The target was the DUF7661 domain-containing protein from Oxalobacteraceae.

Target sequence: MPAIKFNVFGRLVQVVHTAEGWRSYYPGADGKRRPASFIIPDFIEEDELVQYLGDLFHESASPGNPEVLRLD

Starting nanobody, numbered sequentially along the chain: QVQLQESGGGLVQAGGSLRLTCALSERSSSLYAMGWFRQPPGKEREFVASLLVSTGRTHYTDSVKGRFTISRDNAENTLYLQMNSLKTEDTAVYYCAALLLRRVGGILGVVYWGQGTQVTVSS

Structure prediction before any mutation:
């Protein structure tokens, strides 16, 4: 499964669907990605990821980064 | 700590119905979603249905659409799974799960699981 990419209030996040749910990553400047410090369990559907990430990180919203955007 | 307790499982003939109940031990403002999973004999646990608490939006795996209905009673802090038109392939241990948006061990988001209830569908 290809990674789905998001801008989460200014932070880049990638998610990949697996048998255990979604695996989440922060892309690194070196081109390597690192596991994120949050979970997206299997019962969150792909079309709900924007809403879920927004709810999870709502305190990170700012005037310069007011929302979660799907990039691909 | 949130605890989940399933009930309502049992033996039923194909074509029959069962209603599963999952009681949460306490209310939590961080409760985000609830769902049902099942583990058929000799297989890995699989998703059945989910419900998002804030919107009431529901999701179902394809094999149960039109036959199973997930619902929640806010007053009773209880999740239900109405299972109609049961088939032998629905035989499994059914687990309730709850997703809370809280931080545990540096990880945001936690899923609590019930102990499971057996559903056996005979033909």
């Amino acid at each position: 499964m290809p990674a789905i990419k998001f801008n989460v209030f200014g932070r880049l996040v990638q998610v990949v669907h697996t048998a255990e749910g979604w695996r989440s990553y922060y892309p690194g400047a070196d081109g390597k990605r690192r596991p994120a410090s949050f979970i997206i369990p299997d019962f969150i559907e792909e079309d709900e990821l924007v809403q879920y990430l927004g709810d999870l990180f709502h305190e990170s919203a700012s005037p310069g980064n007011p929302e979660v955007l799907r990039l691909d | 700590q949130v605890q989940l307790q399933e009930s309502g499982g049992g033996l039923v003939q194909a074509g029959g119905s069962l209603r599963l109940t999952c009681a949460l031990s306490e209310r939590s403002s961080s409760l985000y979603a609830m769902g049902w999973f099942r583990q058929p004999p000799g297989k890995e646990r699989e998703f059945v249905a989910s419900l998002l608490v804030s919107t009431g939006r529901t999701h179902y795996t394809d094999s149960v659409k039109g036959r199973f209905t997930i619902s929640r009673d806010n007053a009773e802090n209880t999740l239900y799974l109405q299972m109609n038109s049961l088939k032998t392939e629905d035989t499994a241990v059914y687990y309730c799960a709850a997703l809370l948006l809280r931080r545990v061990g540096g990880i945001l988001g936690v899923v609590y699981w019930g102990q499971g209830t057996q559903v056996t569908v005979s033909s």

Every structure and binding outcome described here was computed, not measured.

## Candidate 1

Leu101Tyr+Gly106Leu altered the binder's CDR3, where Leu101 lay against target Tyr52, Asp55 and Leu56, and Gly106 grazed target Ser37. The pair was predicted to yield a much looser binder than the baseline, the starting design. No reliable pose emerged, and either larger side chain could have crowded the interface.

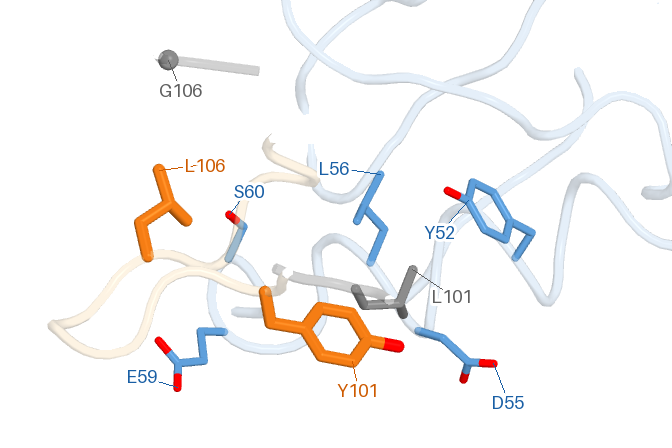
Leu101Tyr+Gly106Leu near target Tyr52, Asp55 and Leu56, with old side chains gray, new ones orange and target residues blue. Throughout, dashed lines are the polar contacts of just the one model drawn; a bond that most other predictions lack is treated as absent in the text.

## Candidate 2

Ile107Tyr replaced a CDR3 residue resting on target Ser37 and Phe38. Predicted affinity was compromised. The binding mode became uncertain, perhaps because a ring fitted poorly in this arrangement of the loop.

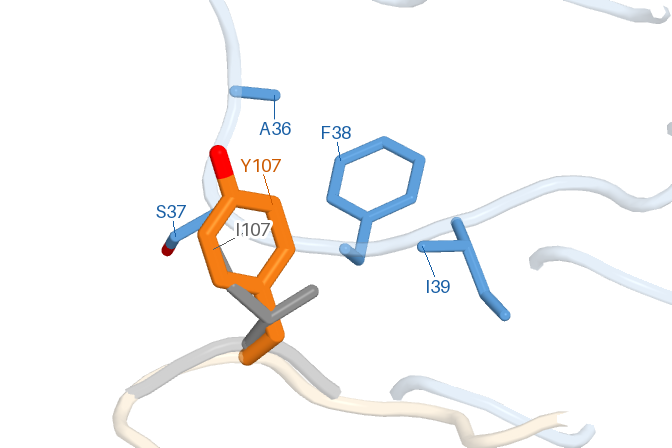
Ile107Tyr beside target Ser37 and Phe38.

## Candidate 3

Val111Gly removed a CDR3 side chain that touched target Pro41. Affinity was estimated to be lower than the baseline's. No dependable complex was obtained; glycine probably sacrificed nonpolar contact and loosened the loop.

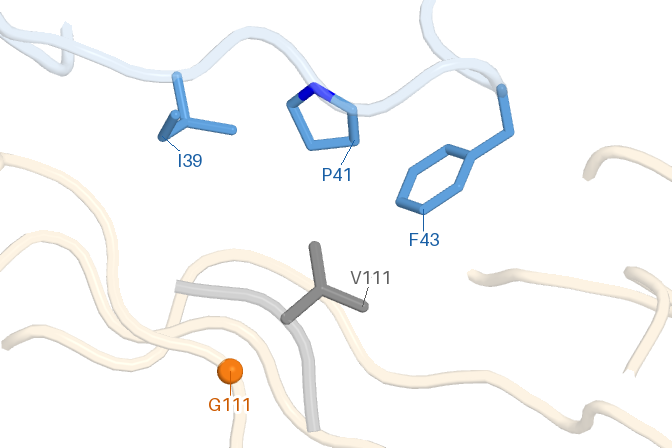
Val111Gly near target Pro41.

## Candidate 4

His59Asn+Leu108Val changed two loops. In CDR2, His59 contacted target Glu45 and hydrogen-bonded to target Glu48. In CDR3, Leu108 made backbone hydrogen bonds with target Ser37 and Ile39 and leaned on target Phe38, Leu56 and Phe57. The predicted effect on binding was negative. The pose was unresolved, and either shorter side chain may have fallen short of its partners.

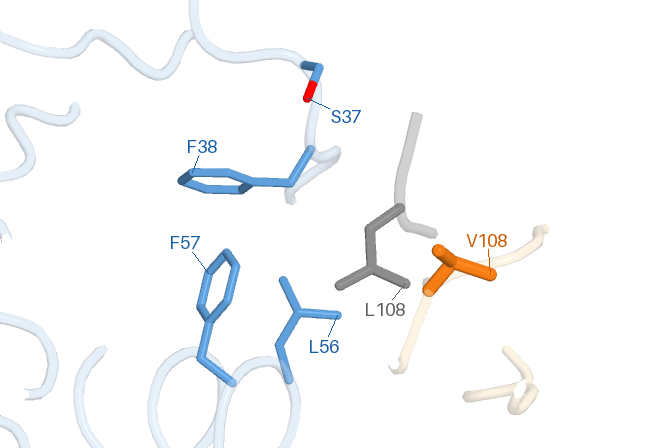
Leu108Val among target Phe38, Leu56 and Phe57.

## Candidate 5

Ile107Thr put a small polar residue at the contact with target Ser37 and Phe38. Modelled binding was on par with the baseline's, and the mutation was not kept. Thr107 retained only Phe38, and binder Leu108 lost target Phe57, suggesting that these two lost contacts contributed little.

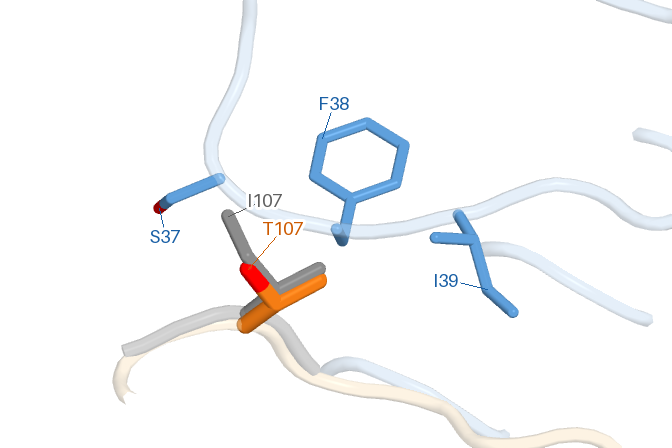
Ile107Thr beside target Ser37 and Phe38.

## Candidate 6

Ile107Met offered target Ser37 and Phe38 a longer, flexible side chain in place of isoleucine. The predicted comparison was a tie, so the baseline stood. Met107 kept both contacts and reached target Ile39, apparently to little benefit.

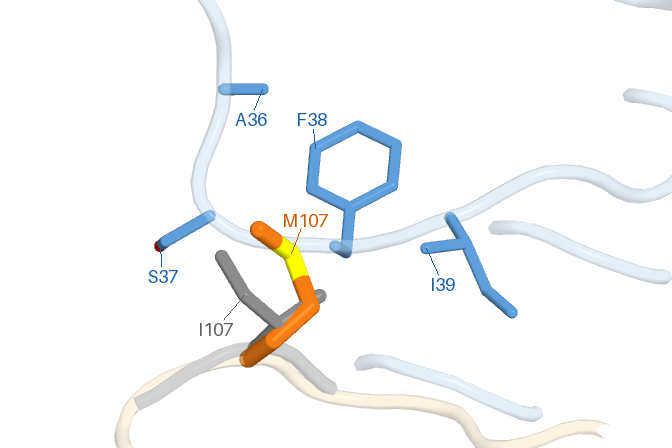
Ile107Met along target Ser37, Phe38 and Ile39.

## Candidate 7

Ile107Glu+Leu108Tyr replaced the CDR3 pair lying along target Ser37 to Ile39, with Leu108 also reaching target Leu56 and Phe57. It yielded a looser binder in the prediction. No pose could be trusted; either the charge or the added bulk may have suited this largely nonpolar patch badly.

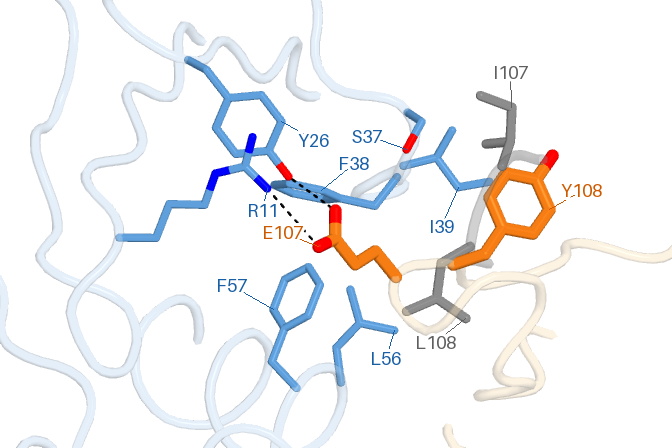
Ile107Glu+Leu108Tyr near target Phe38, Leu56 and Phe57.

## Candidate 8

Tyr32Arg+Leu101Val changed two residues that both touched target Tyr52 and Asp55. Tyr32, in CDR1, also met target Ile44 and hydrogen-bonded to Asp55, while Leu101 reached target Leu56. Expected affinity was compromised. The complex was poorly defined, possibly through loss of the aromatic ring or the leucine's reach.

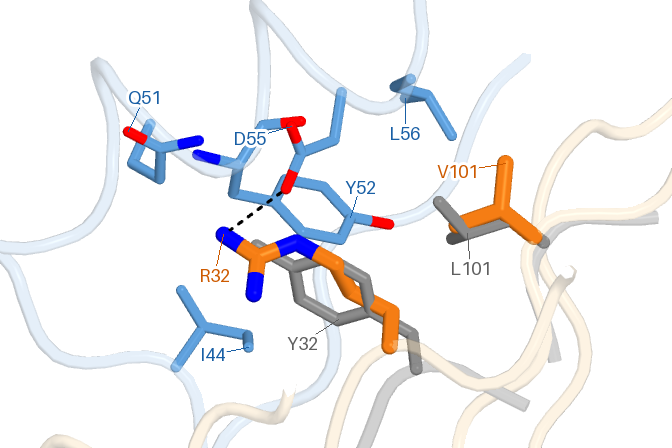
Tyr32Arg+Leu101Val facing target Tyr52 and Asp55.

## Candidate 9

Ser50Glu replaced a CDR2 serine that touched target Phe43 and hydrogen-bonded to its backbone. Affinity was estimated to be far below the baseline's. No credible pose remained. Glutamate was probably too long for the site and repelled by target Glu45 and Glu48.

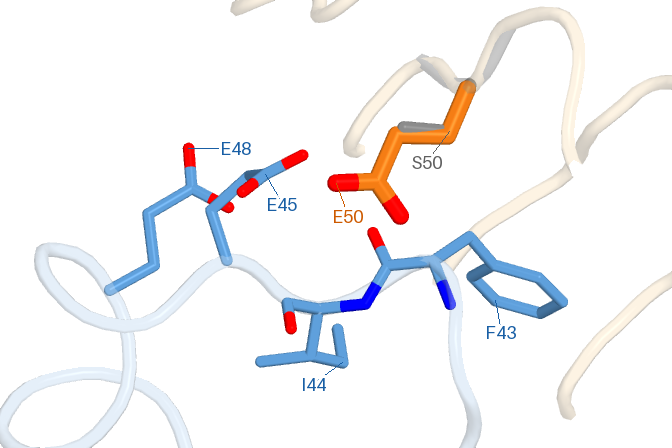
Ser50Glu laid onto the baseline pose, near target Phe43, Glu45 and Glu48.

## Candidate 10

Leu99Ile+Leu108Arg altered two CDR3 leucines. Leu99 sat against target Pro41, Phe43, Ile44 and Tyr52, and the Leu108 side chain against target Phe38, Leu56 and Phe57. The computed effect on binding was strongly negative. The binder could not be placed reliably; altered branching at 99 or a charge among nonpolar residues at 108 could have been responsible.

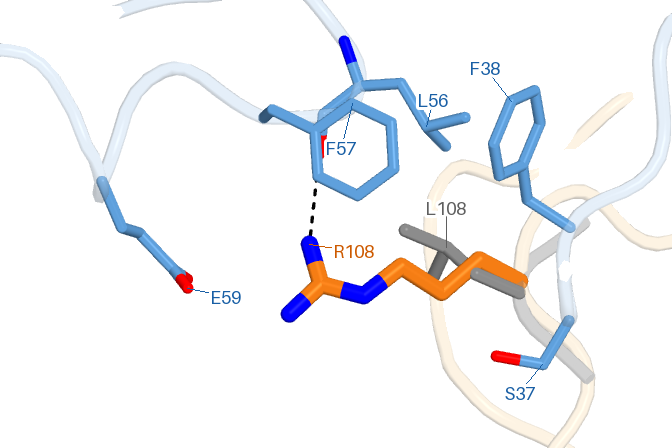
Leu108Arg near target Phe38, Leu56 and Phe57.

## Candidate 11

Ile107His introduced a polar ring where isoleucine met target Ser37 and Phe38. Predicted binding was worse than the baseline's, and the pose was uncertain. As with tyrosine, this loop arrangement seemed to accept a ring less readily than threonine or methionine.

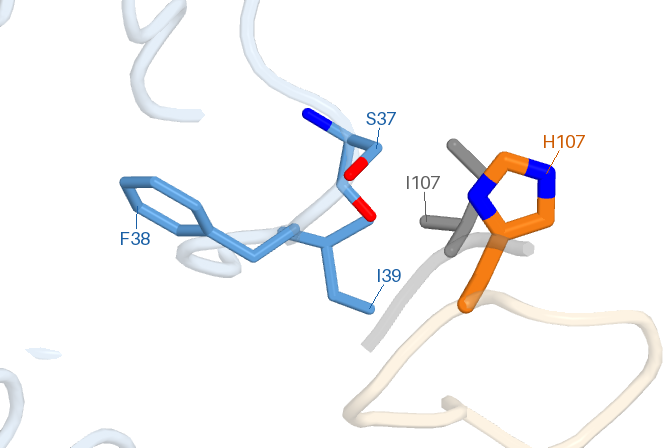
Ile107His beside target Ser37 and Phe38.

## Candidate 12

Leu52Glu+Val111Pro changed a CDR2 contact with target Glu48 and a CDR3 contact with target Pro41. The predicted advantage went to the baseline by a wide margin. No convincing complex formed. Repulsion from Glu48 or a proline-distorted loop could each explain this.

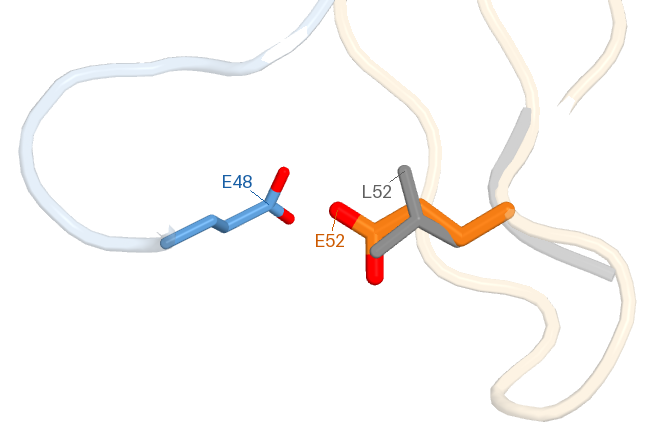
Leu52Glu laid onto the baseline pose, opposite target Glu48.

## Candidate 13

Leu52Tyr replaced the CDR2 leucine whose only partner was target Glu48. It was predicted to yield a much tighter binder and became the baseline. The new tyrosine lay against target Ile44 and Glu48 and hydrogen-bonded to both the backbone and side chain of target Glu45. A hydroxyl-bearing ring probably suited this acidic edge by combining packing with hydrogen bonding.

The neighbouring contacts also shifted. Binder Phe47 moved its contact, and binder Ser50 its hydrogen bond, from target Phe43 to Glu45. Binder Ala97 gained Phe43, while binder Arg57 lost its salt bridge to target Asp47.

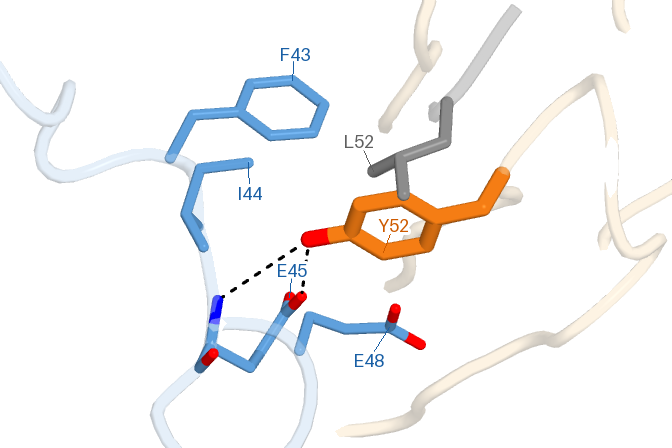
Leu52Tyr with target Ile44, Glu45 and Glu48.

## Candidate 14

Met34Asp+Gly109Leu changed two marginal contacts: CDR1 Met34 with target Phe43, and CDR3 Gly109 with target Pro41 and Tyr52. Predicted affinity was severely compromised. No reliable pose was found. Position 34 usually points into the nanobody core, where aspartate could be destabilizing, although Leu109 may also have contributed.

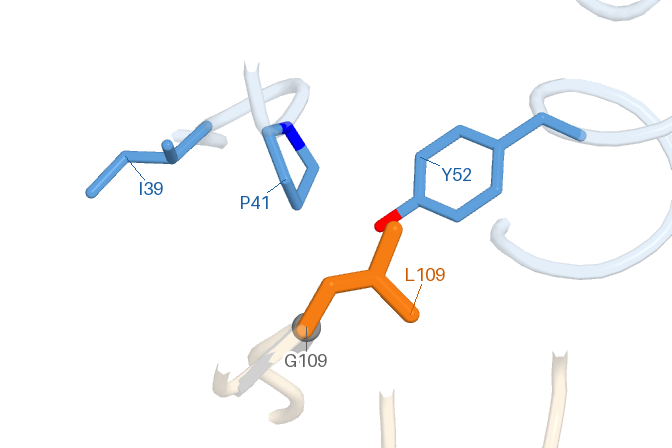
Gly109Leu laid onto the baseline pose, near target Ile39, Pro41 and Tyr52.

## Candidate 15

Ile107Tyr+Gly109Pro altered CDR3, where Ile107 by now had no persistent target contact and Gly109 only brushed target Pro41 and Tyr52. Affinity was estimated to be higher than the baseline's, and both mutations were carried forward.

Tyr107 settled on target Leu56 and His58, Pro109 met target Ile39 and Pro41, and binder Val111 left Pro41. Tyrosine thus occupied a different site from the original isoleucine. The proline, the earlier Leu52Tyr or both may have allowed this, but the two new mutations could not be credited separately.

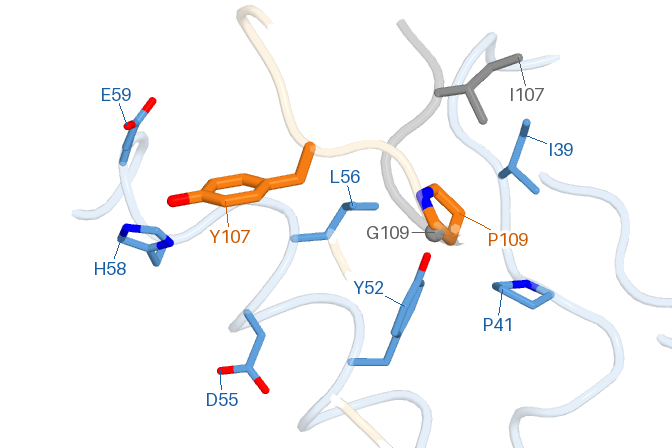
Ile107Tyr+Gly109Pro near target Ile39, Pro41, Leu56 and His58, with the old binder laid onto the new pose.

## Candidate 16

Leu101Pro+Pro109Gly replaced Leu101, which touched target Tyr52, Asp55 and Leu56, and Pro109, which touched target Ile39 and Pro41. The predicted effect on binding was strongly negative.

Pro101 made no lasting contact, and Gly109 only skimmed Pro41 and Tyr52. Binder Tyr107 shifted from target Leu56 and His58 to Ile39, and binder Arg103 lost a salt bridge to target Glu59. Either mutation may have pulled CDR3 off the target helix.

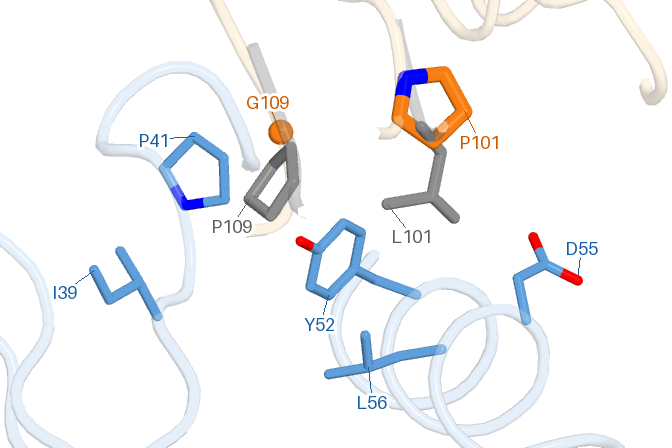
Leu101Pro+Pro109Gly near target Ile39, Pro41, Tyr52 and Leu56.

## Candidate 17

Pro109Ile changed only the residue lying on target Ile39 and Pro41. Modelled binding was worse than the baseline's. Ile109 kept both contacts, but binder Arg103 lost target Glu59 and binder Tyr107 lost target His58. Proline therefore seemed to help by shaping the loop, beyond its own nonpolar contacts.

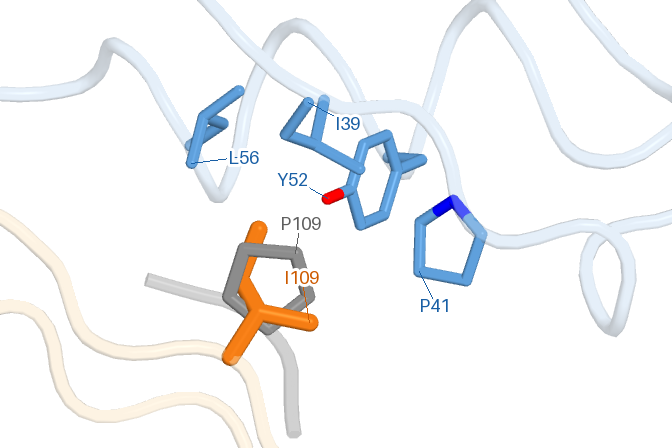
Pro109Ile against target Ile39 and Pro41.

## Candidate 18

Ala97Ser added a hydroxyl at the base of CDR3, where alanine touched target Phe43. The computed comparison was a tie, and the baseline was retained. Ser97 kept the contact, suggesting that either small side chain fitted.

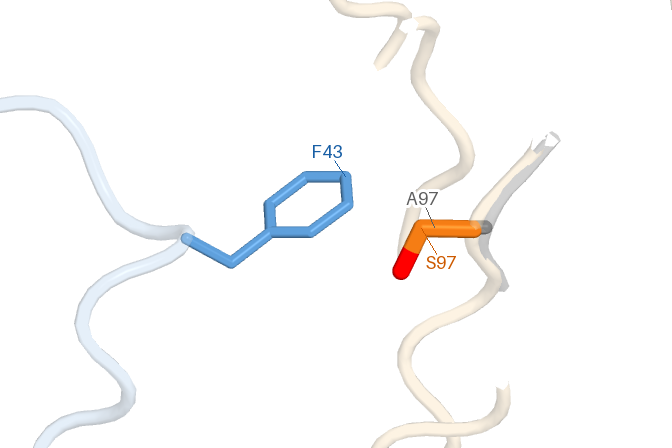
Ala97Ser beside target Phe43.

## Candidate 19

Leu99Trp enlarged the CDR3 residue that sat against target Pro41 and Ile44. It was predicted to yield a much looser binder. No dependable pose was obtained, probably because the indole was too large for this central site.

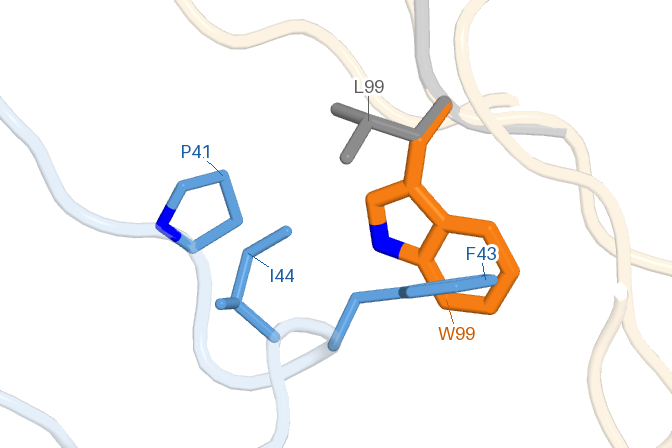
Leu99Trp laid onto the baseline pose, near target Pro41, Phe43 and Ile44.

## Final design and target preferences

The best design was candidate 15, carrying Leu52Tyr+Ile107Tyr+Gly109Pro. Its interface was modelled with confidence, and it was predicted to bind far better than the starting nanobody.

Final sequence: QVQLQESGGGLVQAGGSLRLTCALSERSSSLYAMGWFRQPPGKEREFVASLYVSTGRTHYTDSVKGRFTISRDNAENTLYLQMNSLKTEDTAVYYCAALLLRRVGGYLPVVYWGQGTQVTVSS

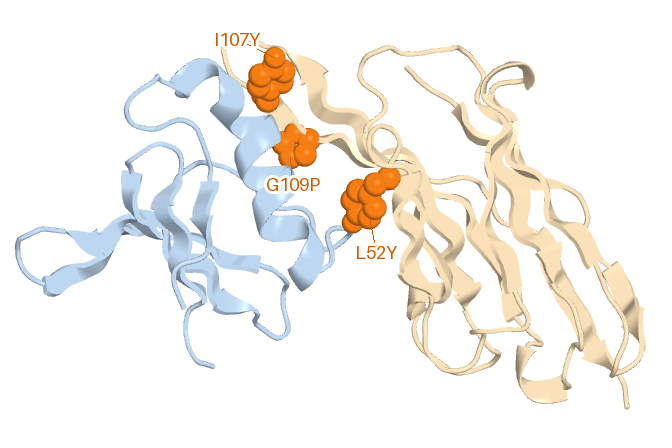
The final complex, with the target pale blue, the binder pale orange and side chains that differ from the start as orange spheres.

At the target's acidic Glu45 and Glu48, the predictions favored neutral hydrogen-bonding or basic partners: binder Tyr52 most clearly, supported by Ser50, His59 and Arg57. Target Phe43 was enclosed by binder Ala33, Phe37, Ser50 and a small residue at 97, while target Pro41 and Ile44 were matched by a medium-sized aliphatic side chain, binder Leu99.

Along the target helix, the favored design placed binder Tyr32 and Leu101 on Tyr52 and Asp55, binder Tyr107 on Leu56 and His58, and binder Arg103 opposite Glu59. Proline was preferred at binder 109, against target Ile39 and Pro41, and tyrosine at 107 was favored only in the presence of binder Tyr52 and Pro109.

The predictions disfavored glutamate at binder 50, tryptophan at 99, isoleucine in place of Pro109 and, in the starting design, glycine at 111 or a ring at 107. Glutamate at 52, aspartate at 34 and replacements of Tyr32, His59, Leu101 or Leu108 also fared poorly, but were tested only alongside other mutations.